The target is catechol O-methyltransferase from leotiomyceta: MDQQKKRHHGGEGSILERSKEQQQQLREHILSQPAGKYVGKPWDLIQDIEAFATEKRLPMIFKSAKIQTSKGVLAALDPKPKTVVEFGTFVGTSAIAWAAMLQEFNGADAQDIKVFTFEFDESVAAVARDIIKTAGLDKIIEVHVGPGSESLKKLHAEGRVQQGQLDVVFIDHWEKHYLPDLKLCEELKLFHAGSVALADNTDMPGAPDYLAYVKKGGDGPVKYESESLVSQNERGPSIVEASKIVAV

The starting nanobody, numbered sequentially along the chain: QVQLQESGGGLVQAGGSLRLSCAASGNIFSIYAMGWYRQAPGKEREFVASISDDGSTNYADSVKGRFTISRDNAKNTVYLQMNSLKPEDTAVYYCAVRAFLGPDVRYSDLYWGQGTQVTVSS

A model of the two together, with the target as the first chain:
């Protein structure tokens, strides 16, 4: 009971099962497109994912309005970001967006841009990897399976995300983990002054401990200045909390 | 699909009180968060209050101290107690729910109610 939420009716037709079927249908749809269609065209891929999700009612797609708002935040960074860590890959839409932005900011052939994205569910991660590969982004985007905190610790221990190296963290997984995983970035000293943290859906379902923490500016050496970035879409307001690290 | 059934809207004098409720039902694993948004004529829909499954609450600054959100998890019902109502609280109030898709922390997009009119006369 405590490991599995009570299901409203027995297994068949559940939102989770339908979502997993739709993820496989998305994968099949994208992979069925002409070879090379998305190479060098990550925004076309993102648009096609959004169109599929709208048509098939696939939830949890990071939408274009939030992407554009987030792009404005990243574009304002100086120096331009090169390393992104993402908690919550899902089917890869946001990871592809981050990689596309990094290429735009640093050059399509930049050798030092990287997106590390963490997905708990192996089958979801496999879908994301296949989709990412269709755009030729599999050398820039790494999908790591398992708890995001464990993946981040491993990357740091391996020297792949070093002290001061993290330019952007995007937090879009289970909201109860938002603050602990932000604090993990602090504990590993990954931020520099000028880093930014972006957190999705902080109004609803709510990450009140995360919001309180970043809005008061943090409680240790890492200091934050935060802004709630609101965009409107067909389903109502959508909020990303942007927190600039102003001191470490 | 999730169905949201709202009640409690109406006309009230300034300084008065109303209690909105919204019951969620349908094919869901469980409810993660419930909340309220509102939309005044000519304005964008705005956040009012939310409550997570552990009881943590969040309020827009314009309603702090006057509105109280609560939930009854056994009934999958969220309540908004609105006290000291002002004419600027006049809006259509929308219930919103975010459901877990399963135990692996996947969750739905927001489900929306049809809205209930609240009108505060001076």
């Amino acid at each position: 009971m405590d490991q599995q939420k009570k299901r409203h009716h027995g297994g068949e037709g559940s939102i989770l099962e339908r979502s997993k079927e739709q993820q496989q249908q998305l994968r099949e749809h994208i992979l069925s497109q002409p070879a090379g269609k998305y190479v060098g065209k990550p925004w076309d891929l993102i648009q096609d994912i959004e169109a599929f999700a709208t048509e098939k009612r696939l939830p949890m797609i990071f939408k274009s309005a939030k992407i554009q708002t987030s792009k404005g935040v990243l574009a304002a960074l100086d120096p331009k970001p090169k390393t992104v860590v993402e908690f919550g890959t899902f089917v890869g839409t946001s990871a592809i967006a981050w990689a596309a932005m990094l290429q735009e900011f640093n050059g399509a052939d930049a050798q030092d841009i990287k997106v590390f994205t963490f997905e708990f569910d192996e089958s979801v991660a496999a879908v994301a990897r296949d989709i990412i590969k269709t755009a030729g982004l599999d050398k820039i985007i790494e999908v790591h399976v398992g708890p995001g905190s464990e993946s981040l610790k491993k990357l740091h221990a391996e020297g792949r995300v070093q002290q001061g190296q993290l330019d952007v963290v995007f937090i879009d997984h289970w909201e109860k983990h938002y603050l602990p995983d932000l604090k993990l970035c602090e504990e590993l000293k990954l931020f520099h002054a000028g880093s930014v943290a972006l957190a999705d859906n902080t109004d609803m379902p709510g990450a009140p401990d995360y919001l309180a923490y970043v809005k008061k500016g943090g409680d240790g050496p890492v200091k934050y200045e935060s802004e709630s970035l609101v965009s409107q879409n067909e389903r109502g307001p959508s909020i990303v909390e942007a927190s600039k690290i102003v001191a470490v | 699909q999730v169905q949201l059934q709202e009640s409690g809207g109406g006309l009230v004098q300034a300084g008065g009180s109303l209690r909105l409720s919204c019951a969620a039902s349908g094919n869901i694993f469980s409810i993660y968060a419930m909340g309220w948004y509102r939309q005044a004529p000519g304005k964008e829909r705005e956040f009012v209050a939310s409550i997570s499954d552990d009881g943590s609450t969040n309020y827009a600054d314009s309603v702090k101290g006057r509105f109280t959100i609560s939930r009854d998890n056994a009934k999958n019902t969220v309540y908004l107690q609105m006290n000291s109502l002002k004419p600027e609280d006049t809006a259509v109030y929308y219930c919103a729910v975010r459901a877990f898709l399963g135990p692996d922390v996947r969750y739905s997009d927001l489900y929306w109610g049809q809205g209930t009119q609240v009108t505060v006369s001076s």

All structures and outcomes here are computed, and none has been confirmed by experiment.

Problem: How does the binder's CDR3 mutation A96→D fare?

Solution: The variant is predicted to bind more weakly. A96 only grazes target M204, and with aspartate the binder cannot be placed reliably. A charge may be hard to accommodate beside methionine.

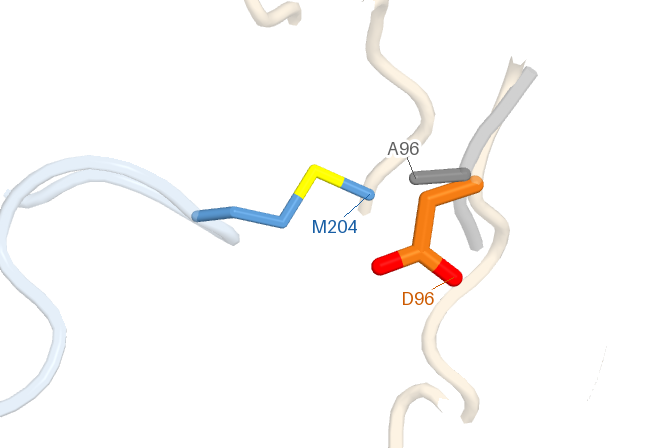
A96→D near target M204, with the old side chain gray, the new one orange and target residues blue. Only one of the repeated predictions is pictured each time, with dashes for its possible hydrogen bonds; the discussion ignores those that don't recur across predictions.

Problem: What does A96→I/G102→V do in CDR3?

Solution: Predicted affinity is lower. The original residues brush target M204 and L16, respectively, and the variant has no dependable pose. Added bulk could crowd either site.

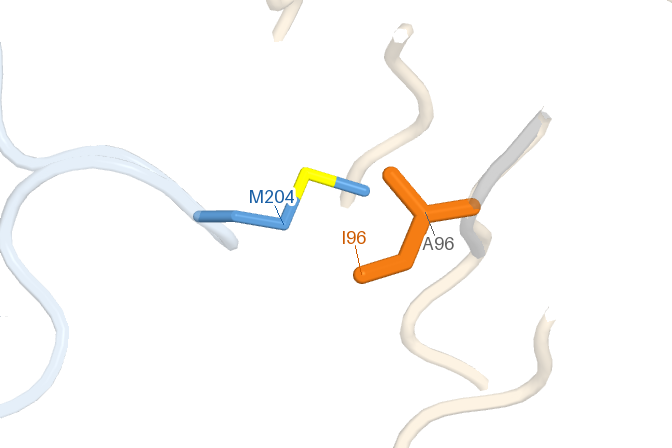
A96→I near target M204, with the variant laid onto the earlier pose.

Problem: How does F100→P/V105→R, also in CDR3, compare?

Solution: It is a far better predicted binder and becomes the incumbent. F100 has no stable contact, whereas P100 rests on target E12. R105 keeps valine's packing on target W174, despite approaching the positive target R7. Binder L101 and Y107 gain packing on target P59 and P205, while binder D53 loses its salt bridge to target K176. Proline may stiffen the loop usefully, but neither mutation can be credited alone.

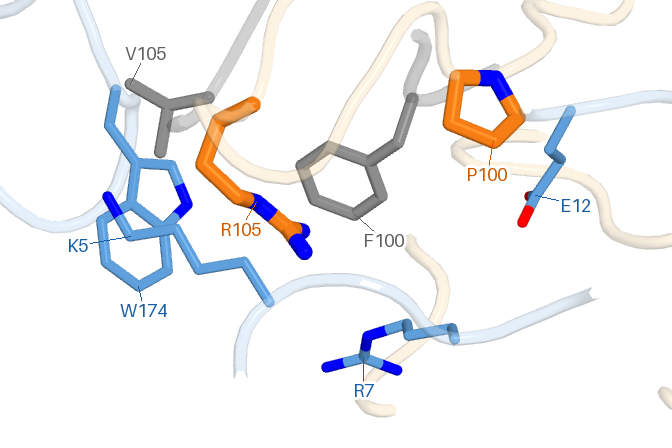
V105→R/F100→P with target K5, R7, E12 and W174.

Problem: What follows from D104→G/L110→S in CDR3?

Solution: Predicted affinity is higher, and both mutations are carried forward. D104 sits near the negative target D121; glycine removes that pairing and forms a backbone hydrogen bond with target W174. S110 largely gives up leucine's packing on target M204, while binder R98 gains a salt bridge to target D203. Relief of repulsion is a plausible cause, though the mutations are not tested separately.

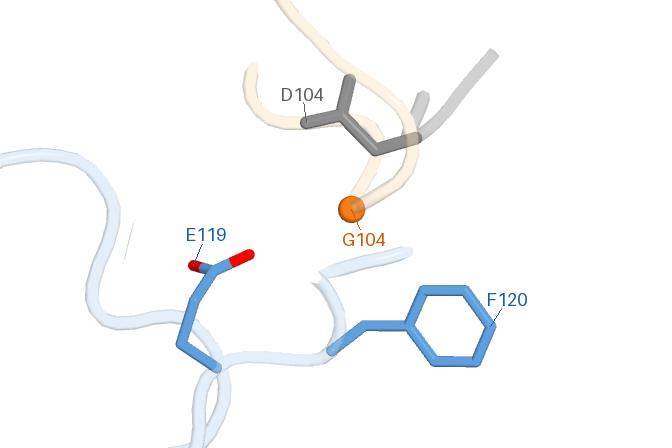
D104→G near target E119 and F120, with the old binder laid onto the new pose.

Problem: What is the effect of R105→W in CDR3?

Solution: The variant is inferior by the score. Both side chains pack on target W174, so that contact does not explain the difference. Farther away, binder I31 and Y32 lose their packing on target E12 and I15.

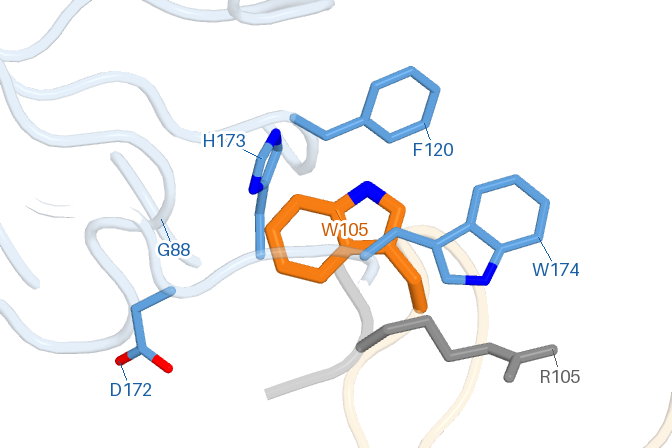
R105→W among target G88, F120, D172, H173 and W174.

Problem: How does T57→R/S108→N, spanning CDR2 and CDR3, perform?

Solution: It is predicted to bind much more weakly. Either residue at 57 only skims target P208. S108 packs on target P59, whereas N108 merely grazes target K63, and binder L101 loses its hold on target S19 and F90. CDR3 may be unseated, but either mutation could be responsible.

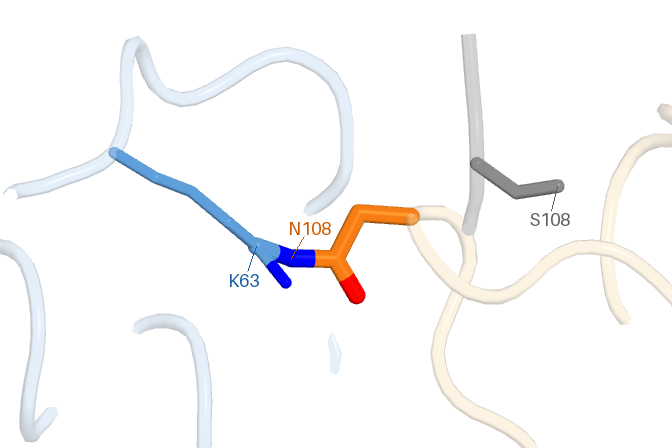
S108→N near target K63, with the old binder laid onto the new pose.

Problem: What happens with Y107→V in CDR3?

Solution: Predicted affinity is far lower. Tyrosine lies against target P205, while valine scarcely reaches it or target M60. Aromatic rings stack well on proline, and valine probably cannot replace that broad face.

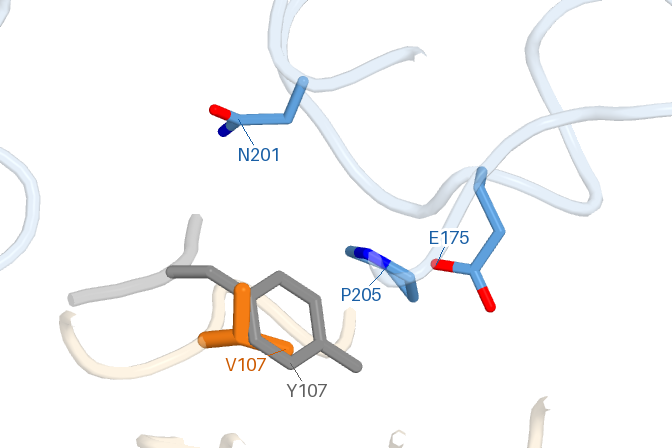
Y107→V with target E175, N201 and P205.

Problem: How does T57→I fare in CDR2?

Solution: This is a much poorer predicted binder. Isoleucine, like threonine, hardly meets target P208, yet the binder shifts and its S50 loses a hydrogen bond to the target P205 backbone. The local contacts do not explain why.

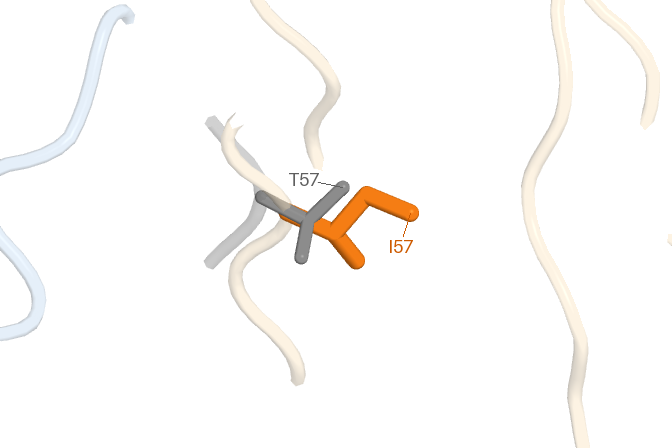
T57→I, with no target residue close enough to draw.

Problem: What does Y107→L do in CDR3?

Solution: By the score, it is far inferior. Leucine still packs on target P205, but the pose moves and binder I31 and Y32 leave target E12 and I15. Together with valine, this suggests that hydrophobicity is not enough and that tyrosine's ring or hydroxyl matters.

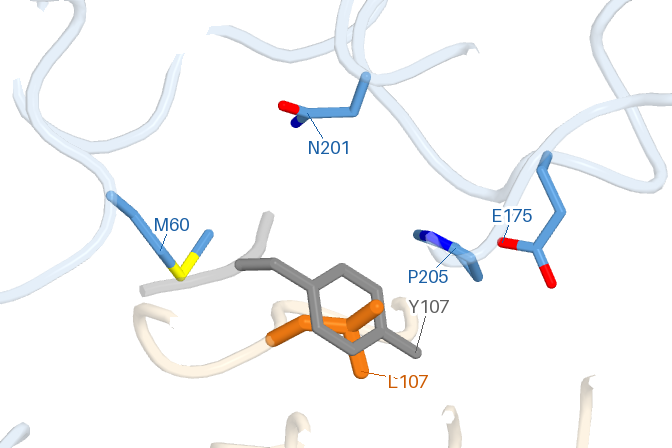
Y107→L with target M60, E175, N201 and P205.

Problem: How does the CDR1 mutation F29→Y compare?

Solution: The variant is predicted to bind far more weakly. Phenylalanine covers G10, G11 and I15 in a target helix, while tyrosine retains only G11. The added hydroxyl may fit poorly against this nonpolar patch.

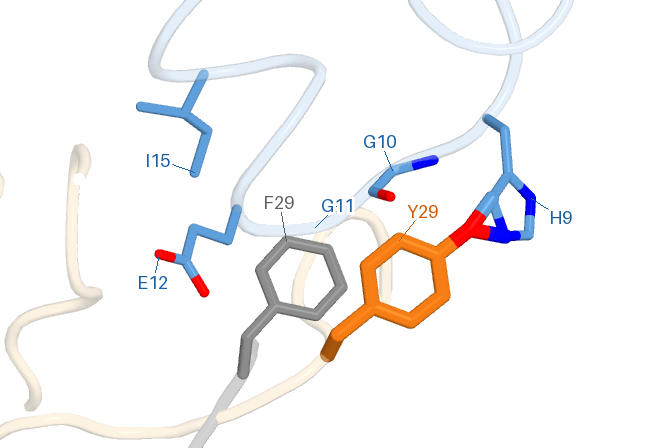
F29→Y beside target H9, G10, G11, E12 and I15.

Problem: What comes of G35→P in CDR1?

Solution: Predicted affinity is much lower. Glycine makes glancing contact with target M204, and proline leaves the binder without a reliable placement. Its rigid ring and missing backbone NH may distort this strand.

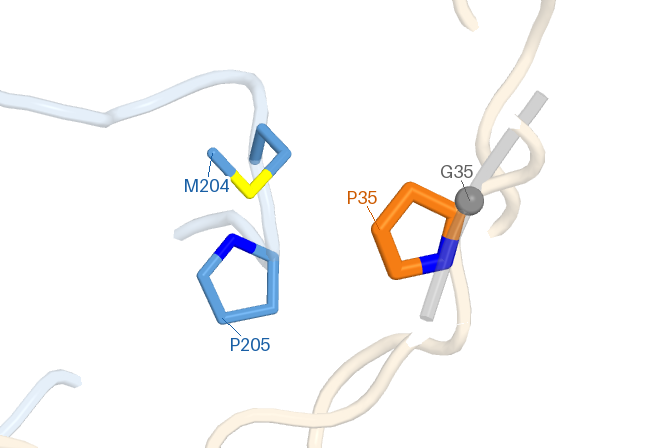
G35→P near target M204 and P205.

Problem: How does F29→L/R98→A, in CDR1 and CDR3, perform?

Solution: It is a far poorer predicted binder, with no trustworthy pose. Leucine replaces the ring on target G10, G11 and I15. Alanine cannot reproduce R98's salt bridge to target D203 or its hydrogen bond to the target M204 backbone. Either loss could contribute.

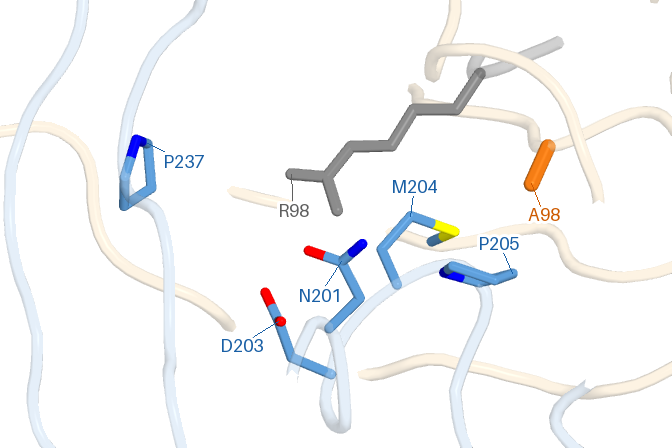
R98→A with target N201, D203, M204, P205 and P237.

Problem: What is the effect of I28→S in CDR1?

Solution: The variant is predicted to bind more tightly and becomes the incumbent. Isoleucine has no lasting contact, whereas serine hydrogen-bonds to the backbone of target G11 and E12, as suits a small polar residue near the start of a helix. Binder R98 also gains a hydrogen bond to the target P237 backbone. These gains seem to outweigh losses that include binder G104's bond to target W174.

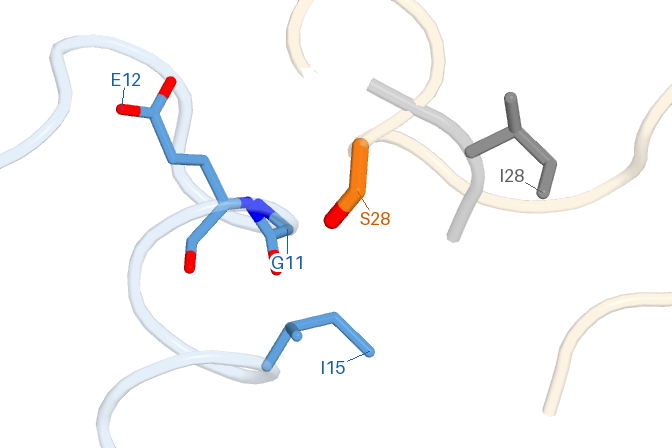
I28→S with target G11, E12 and I15, the old binder laid onto the new pose.

Problem: What does R98→K do in CDR3?

Solution: Predicted affinity is far lower. Arginine forms a salt bridge with target D203 and hydrogen-bonds to target N201 and the backbone of target M204 and P237. Lysine only packs on target M204 and P205. The charge is unchanged, so arginine's reach and branched array of hydrogen-bond donors probably matter.

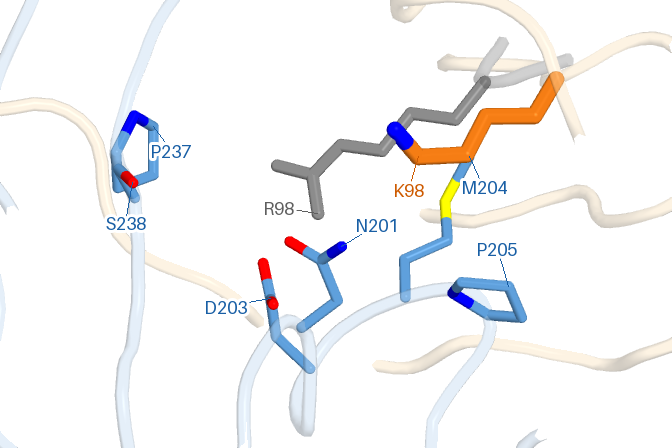
R98→K with target N201, D203, M204, P205, P237 and S238.

The best design overall carries I28→S/F100→P/D104→G/V105→R/L110→S and is a far better predicted binder than the start, with a confidently modelled interface: QVQLQESGGGLVQAGGSLRLSCAASGNSFSIYAMGWYRQAPGKEREFVASISDDGSTNYADSVKGRFTISRDNAKNTVYLQMNSLKPEDTAVYYCAVRAPLGPGRRYSDSYWGQGTQVTVSS

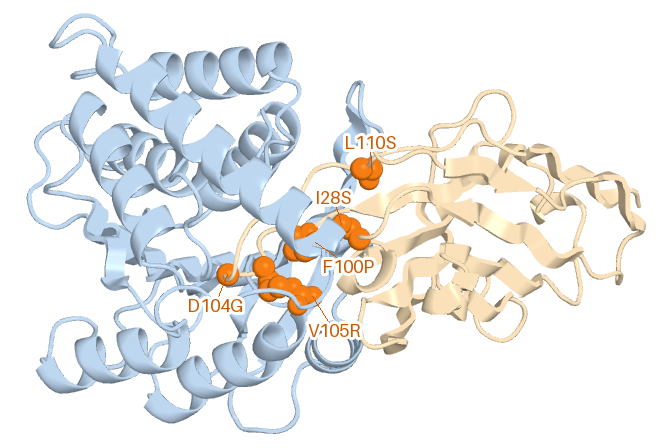
The final complex, with the target pale blue, the binder pale orange and side chains that differ from the start as orange spheres.

The predictions favor a binder that grips the target loop from N201 to P205, with arginine at binder position 98 for the polar network and tyrosine at 107 against the proline. At binder position 28, they favor a small hydrogen-bonding side chain facing target G11 and E12. Phenylalanine is preferred to tyrosine at binder position 29, although it has no steady contact in the final model. Binder P100 with R105, and G104 with S110, are supported only as pairs.

Untested binder positions also carry the modelled interface: Y37 and S50 hydrogen-bond to target D203, and W112 packs on target R235 and P237. Binder D54, R106 and D109 offer opposite charges to target K176, D172 and K63, respectively.

In the binder, the predictions argue against enlarging A96, proline at 35, replacing T57, tryptophan at 105, lysine at 98, valine or leucine at 107, and probably an acidic side chain near target D121.